Q: The target is the putative ferredoxin subunit of phenylpropionate dioxygenase from Actinomycetes.

Its sequence is: MTATFSTRVLLDVGRAEDLPDGEALRVTPVGAPPIAIFNVEGELFAIDDTCTHQDASLSEGWVEGCAVECPLHTACFDLRTGAALGAPAKIPVRTHAVYVEDGVIRVAVNP

The starting minibinder is: NVSDEEVRELLRRYKEAAERVIREEKSDLIRFIARRVIGKLERIANEILSNPGLSPKERRKAAAQMRRNFRKFVPVVAKLRAAQ

Predicted structure:
Amino acid sequence: MTATFSTRVLLDVGRAEDLPDGEALRVTPVGAPPIAIFNVEGELFAIDDTCTHQDASLSEGWVEGCAVECPLHTACFDLRTGAALGAPAKIPVRTHAVYVEDGVIRVAVNP
Amino acid sequence: NVSDEEVRELLRRYKEAAERVIREEKSDLIRFIARRVIGKLERIANEILSNPGLSPKERRKAAAQMRRNFRKFVPVVAKLRAAQ
């Protein structure tokens, strides 16, 4: 059996009860770009926090359904897939695995 | 449950606050963001007010969305003002 040589960084990003429906938080892993975590109707999504259109924090953006709009420009991204949802956004954001374990939100950073 | 009158009051309060920002700010970006949040607030309010078939839960979620949209607007403006 071959041990995995790609170890995803696991982050403890806070308690699930502290991230209610419709809210977001931002975490910055050591040596990696910041990650935004969103709660949409009890489901968690994690994407890169930096908008690919222009430098802006997506955790500060407007969330409607499973989409987030950049707070400074109208770029929108699908929270499930990271896909850009039309102009001005063109380049998707990376997604990360996120889940709750023992009441704690954990993110497995996708390198 | 969220009444139609409560939705109208939320829209009135938040729209007035954002319109004050538009009148007082020199920054085109800040004014654009304020107009953007007004549009979002109006859209949600109109959805609630034009659709009596929405369940109480759906109405609460939509009103909560109005509150969140406005709450997000405030610190973004503060951050941009500090950067001027």

A: All the structures and outcomes discussed here are computed predictions, plausible but unconfirmed by measurement.

Q: What do the binder replacements R13E and V37L do?

A: They are predicted to strengthen binding, and this design becomes the baseline. Leu37, in helix 2, rests against target Trp62 as valine does, and its longer side chain may fit the ring better. Position 13, in helix 1, has no lasting target contact either way, but neither replacement is tested alone.

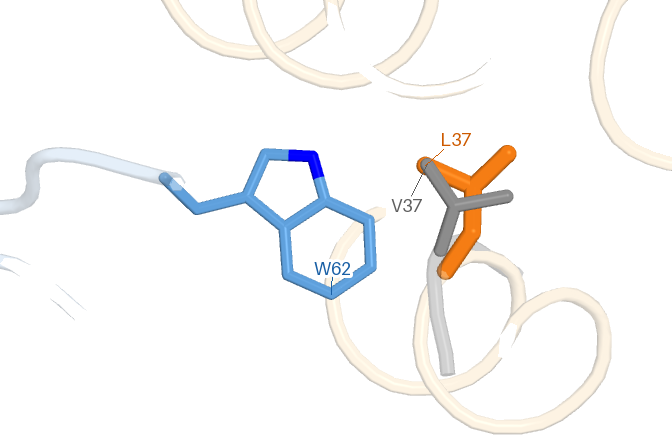
V37L beside target Trp62, with the old side chain gray, the new one orange and the target residue blue. Only one of the repeated predictions is pictured each time, with dashes for its possible hydrogen bonds; the discussion ignores those that don't recur across predictions.

Q: What about F73Y with K79S?

A: This design is predicted to bind far worse and is dropped. In the baseline's helix 3, Phe73 grazes target Trp62 and Lys79 forms a salt bridge with target Glu60. Serine cannot supply that charge, which may matter, but the model cannot place the variant reliably.

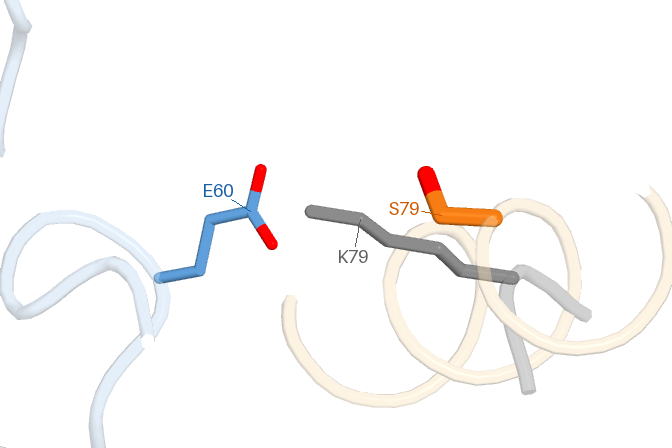
K79S beside target Glu60.

Q: How do R36A and N69E fare?

A: The modelled interface deteriorates sharply, leaving no dependable arrangement. The baseline keeps Arg36, which lies against target Trp62 and Thr74 and pairs with target Glu69, and Asn69, which also meets Trp62. Alanine removes reach and charge, while glutamate brings a negative charge toward an acidic surface, so either could be responsible.

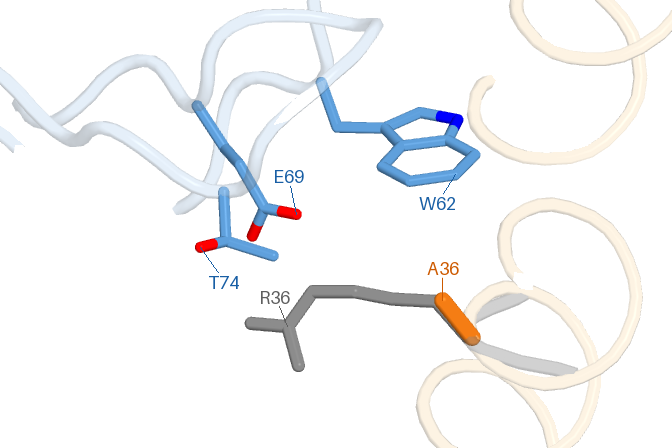
R36A laid onto the earlier design's pose, with target Trp62, Glu69 and Thr74.

Q: And R43E with L80F?

A: The predicted effect is strongly negative, so neither stays. Binder Arg43, in helix 2, forms a salt bridge with target Glu64, whereas Glu43 puts like charges together. Position 80 touches target Leu72 with either side chain, making repulsion the likelier explanation.

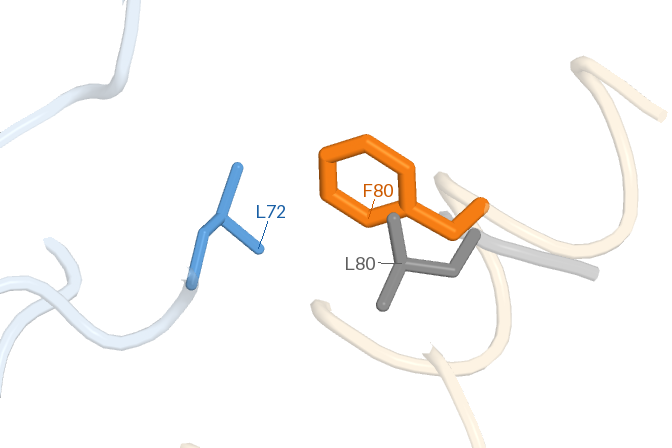
L80F beside target Leu72.

Q: What happens with I30R and Q65K?

A: They are predicted to weaken binding greatly and are set aside. In the baseline, Ile30 in helix 2 has no stable target contact, while Gln65 in helix 3 hydrogen-bonds to the backbone of target Val63. The variant's placement is uncertain, so its contacts cannot show which replacement hurts.

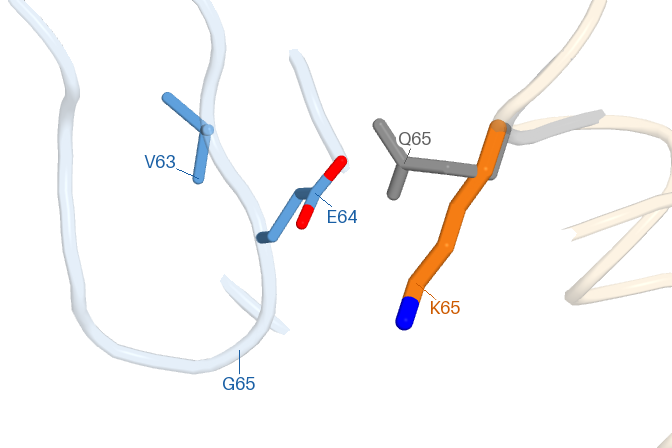
Q65K laid onto the earlier design's pose, with target Val63, Glu64 and Gly65.

Q: What of F32M, R36L and R71N together?

A: Predicted binding is much worse, with no reliable docking, and the baseline stands. Its Phe32 leans on target Thr74, while its Arg36 and Arg71 pair with target Glu69 and Glu23, respectively. Neutral side chains cannot preserve those salt bridges, a plausible cost.

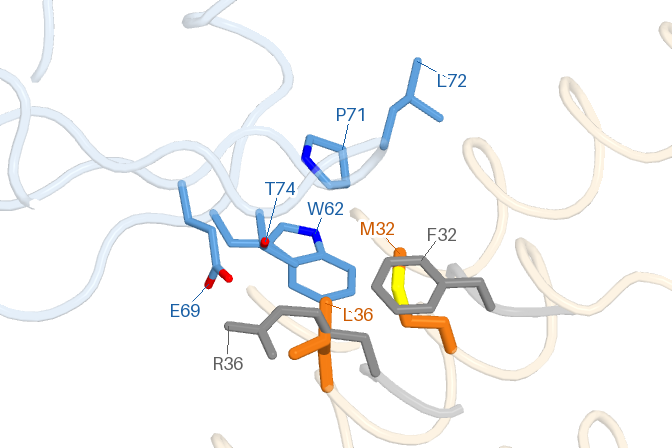
R36L and F32M with target Trp62, Glu69, Pro71, Leu72 and Thr74.

Q: How does a design with A18K and L37Q compare?

A: It is predicted to bind far worse and is discarded, with no clear bound position. Binder Ala18, in helix 1, lacks a steady target partner, but Leu37 sits against target Trp62. Polar glutamine may suit that ring poorly, though a contribution from A18K cannot be excluded.

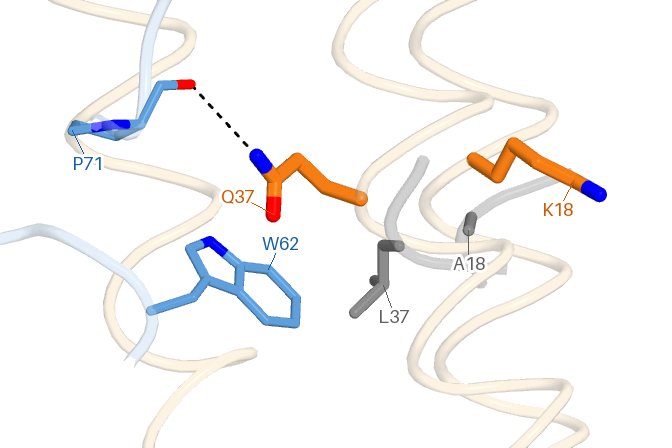
L37Q and A18K with target Trp62 and Pro71.

Q: What do R43K and F73L do?

A: The modelled interface deteriorates, so the baseline holds. Binder Lys43 keeps the positive charge but loses the bridge to target Glu64, suggesting that arginine's reach or shape matters. Leu73 gives up a light touch on target Trp62, and binder Val76 also loses contact with target Pro71.

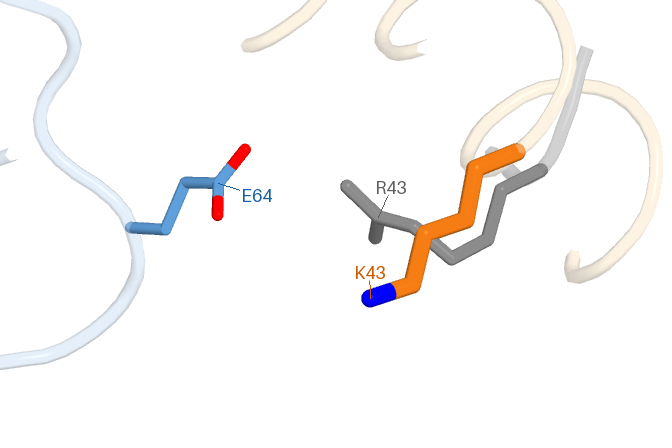
R43K beside target Glu64.

Q: And L37M, Q65K and N69F?

A: The predicted effect is negative, and the design is not kept. Binder Met37 still meets target Trp62, Lys65 trades its hydrogen bond for a salt bridge with target Glu64, and Phe69 covers target Trp62, Val63 and Glu64 but loses a backbone hydrogen bond with Trp62. Binder Arg68 gains a hydrogen bond to target Gly22. However, binder Ile33 and Arg36 come away from Trp62, and Val76 from target Pro71, losses that may outweigh the gains.

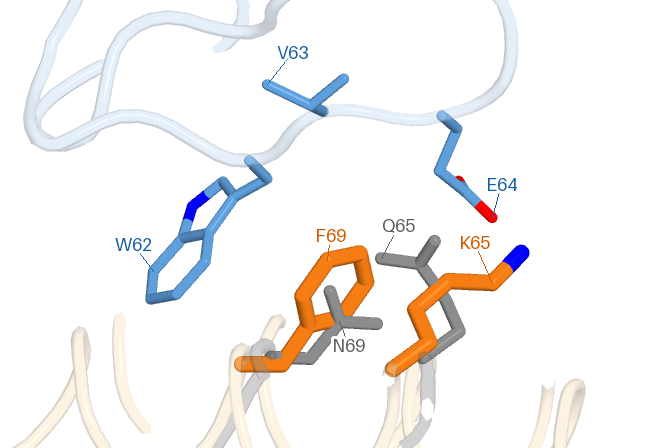
N69F and Q65K with target Trp62, Val63 and Glu64.

Q: What comes of I33M with K79Y?

A: They are predicted to weaken binding severely, and the model finds no trustworthy fit. The baseline retains Ile33, nestled against target Trp62 and Leu72, and Lys79, paired with target Glu60. Flexible methionine may fill the first site less well, and tyrosine lacks the charge for the second.

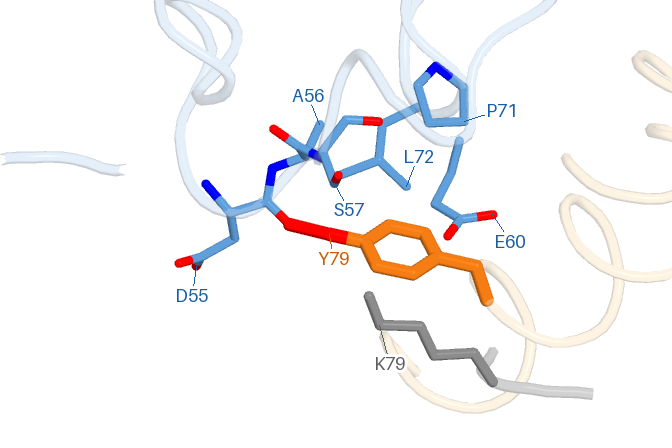
K79Y with target Asp55, Ala56, Ser57, Glu60, Pro71 and Leu72.

Q: How about E6Q and K15R?

A: Predicted binding is essentially unchanged, and the baseline stays. Both positions lie in the binder's helix 1 and make no persistent target contact before or after.

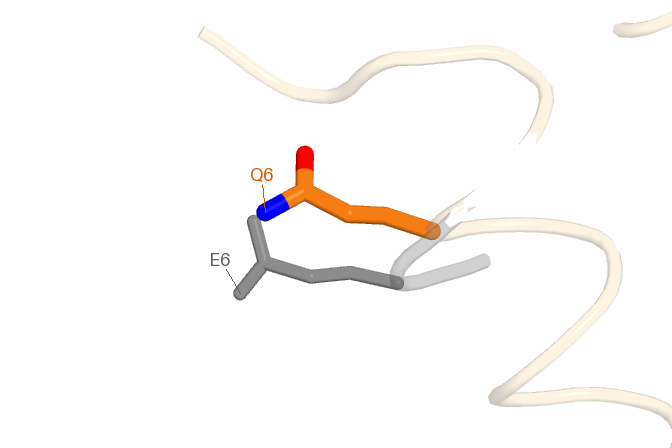
E6Q, with no target residue close enough to draw.

Q: What does pairing L54M with N69F do?

A: The modelled interface improves, giving a new baseline. Binder Phe69, in helix 3, keeps asparagine's packing and backbone hydrogen bond with target Trp62 and adds contact with target Glu64. Position 54, in a loop, has no regular target partner, so the broader aromatic surface is the likelier, though unproven, cause. The earlier setback involving N69F may therefore depend on its companion replacements.

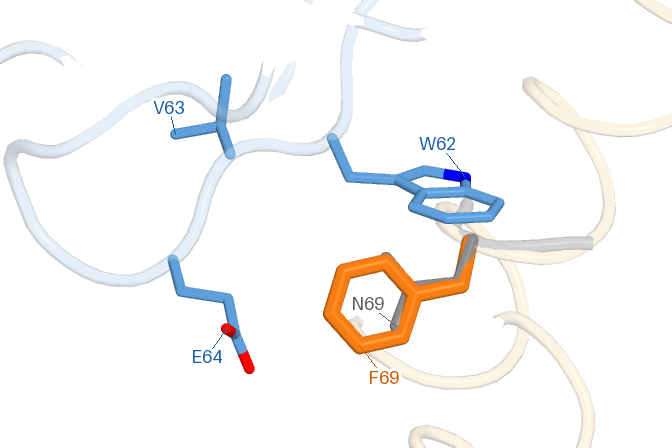
N69F with target Trp62, Val63 and Glu64.

Q: What about L29Y and K40I?

A: This design is predicted to bind much worse and is dropped. In helix 2, Tyr29 turns a faint touch on target Leu72 into packing and a hydrogen bond to its backbone. Ile40 still meets target Trp62 but loses lysine's salt bridge with target Glu69. Although binder Lys72 and Phe73 gain contacts, Phe32 and Arg36 lose target Thr74, and Ile33 loses Trp62. The new contacts apparently fail to repay those losses.

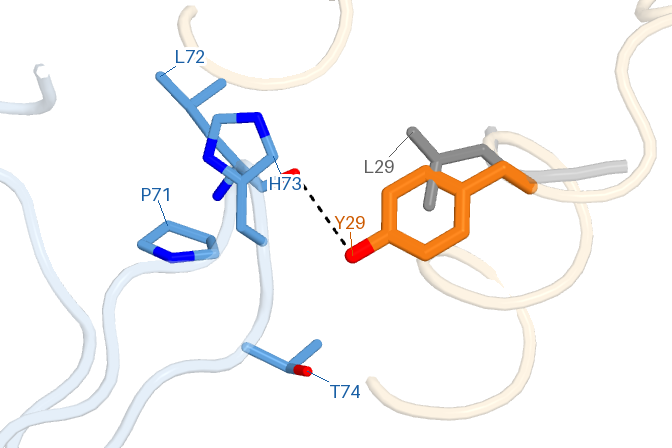
L29Y with target Pro71, Leu72, His73 and Thr74, the old binder laid onto the new pose.

Q: And I33M with K72S?

A: The predicted effect is strongly negative, so neither is adopted. Binder Met33 only brushes target Trp62 and Pro71, where isoleucine sits firmly against Trp62 and Leu72. Binder Ser72, in helix 3, loses lysine's hydrogen bond to the backbone of target Ser59 and hardly reaches Trp62. Both helices seem to loosen their hold on that ring.

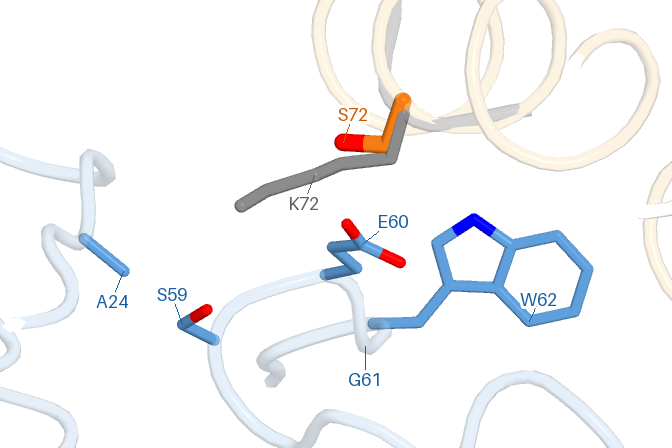
K72S with target Ala24, Ser59, Glu60, Gly61 and Trp62.

Q: How do R36F and K40V fare?

A: The modelled interface deteriorates badly, with no credible placement, and the baseline remains. Its Arg36 and Lys40 each lie along target Trp62 and pair with target Glu69. Hydrophobic replacements might offer packing, but they cannot form those salt bridges.

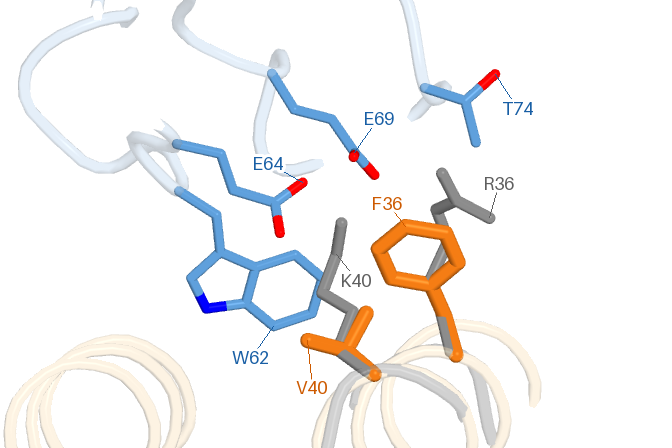
R36F and K40V laid onto the earlier design's pose, with target Trp62, Glu64, Glu69 and Thr74.

Q: What happens with Y14K, I22V and E25D?

A: They are predicted to strengthen binding, and all three join the baseline. These positions, in helix 1 and the following loop, have no sustained target contact before or after. Yet binder Arg36 gains hydrogen bonds to the backbone of target Cys70, Leu72 and His73. A subtle shift in the binder could be responsible, but the contacts do not reveal how.

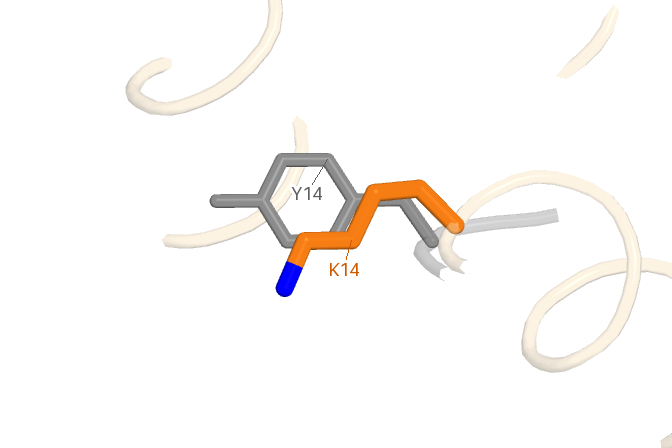
Y14K, with no target residue near enough to show.

Q: What do E5A, Q65K and P75G do?

A: The design is predicted to bind better and becomes the baseline. Binder Lys65 exchanges glutamine's hydrogen bond to target Val63 for a salt bridge with target Glu64. Positions 5 and 75, in helices 1 and 3, remain without steady target contacts. Elsewhere, binder Arg68 gains a hydrogen bond to the backbone of target Gly22, Phe69 reaches target Val63, and Lys72 settles against target Glu60. The added charge plausibly helps, but Q65K also appears in two poorer designs, so any benefit seems to depend on context.

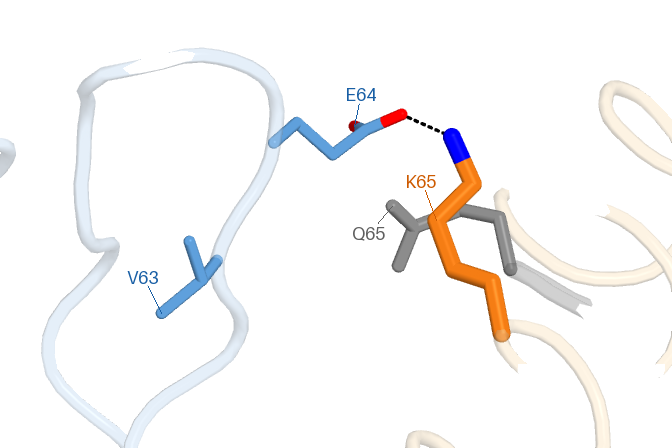
Q65K with target Val63 and Glu64.

Q: And R36M, F69H and K72H?

A: They are predicted to weaken binding greatly and are not kept; the model cannot settle on a bound arrangement. Methionine cannot reproduce binder Arg36's salt bridge or its side-chain hydrogen bonding to the target loop. The histidines also replace two residues that rest on target Trp62, so the loss cannot be assigned to one replacement.

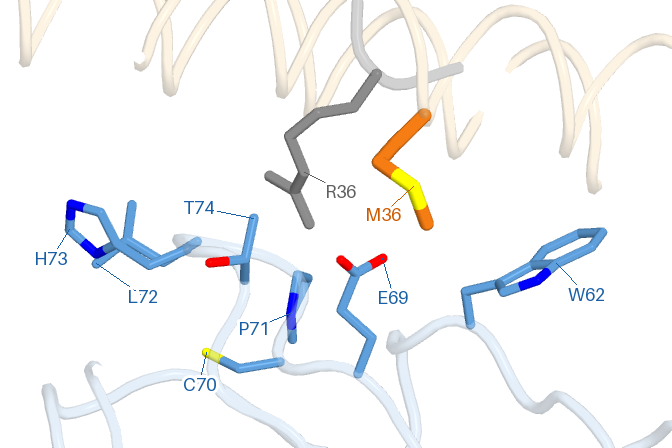
R36M with target Trp62, Glu69, Cys70, Pro71, Leu72, His73 and Thr74.

Q: Which design is best overall?

A: The one carrying E5A, R13E, Y14K, I22V, E25D, V37L, L54M, Q65K, N69F and P75G. It is predicted to bind far better than the start, with a confidently modelled interface.

Its sequence is: NVSDAEVRELLREKKEAAERVVREDKSDLIRFIARRLIGKLERIANEILSNPGMSPKERRKAAAKMRRFFRKFVGVVAKLRAAQ

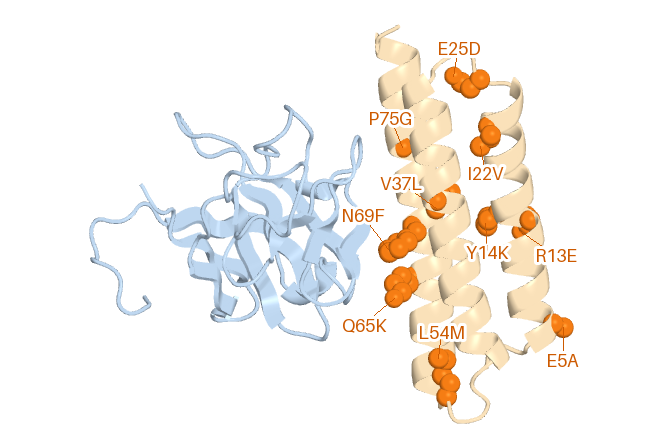
The whole final complex, with the target pale blue, the binder pale orange and side chains that differ from the start as orange spheres.

Q: What does this target want from a binder?

A: The predictions favor close packing around target Trp62 from helices 2 and 3, using branched hydrophobic Ile33 and Leu37, aromatic Phe69, and the long side chains of Arg36, Lys40 and Lys72. The binder's hydrophobic Leu29, Phe32, Val76 and Leu80 cover the neighboring target loop from Pro71 to Thr74.

They also favor positive charges facing the target's glutamates: Arg36 and Lys40 for Glu69, Arg43 and Lys65 for Glu64, Arg71 for Glu23, and Lys79 for Glu60. Arginine looks especially suitable at position 36, where it combines packing, charge and hydrogen bonds to the target backbone. Every design replacing it is predicted to bind far worse, although each carries other changes too.

The predictions argue against neutralizing or reversing those charges, placing methionine at 33 or glutamine at 37, and gaining a new contact at the expense of existing packing around target Trp62.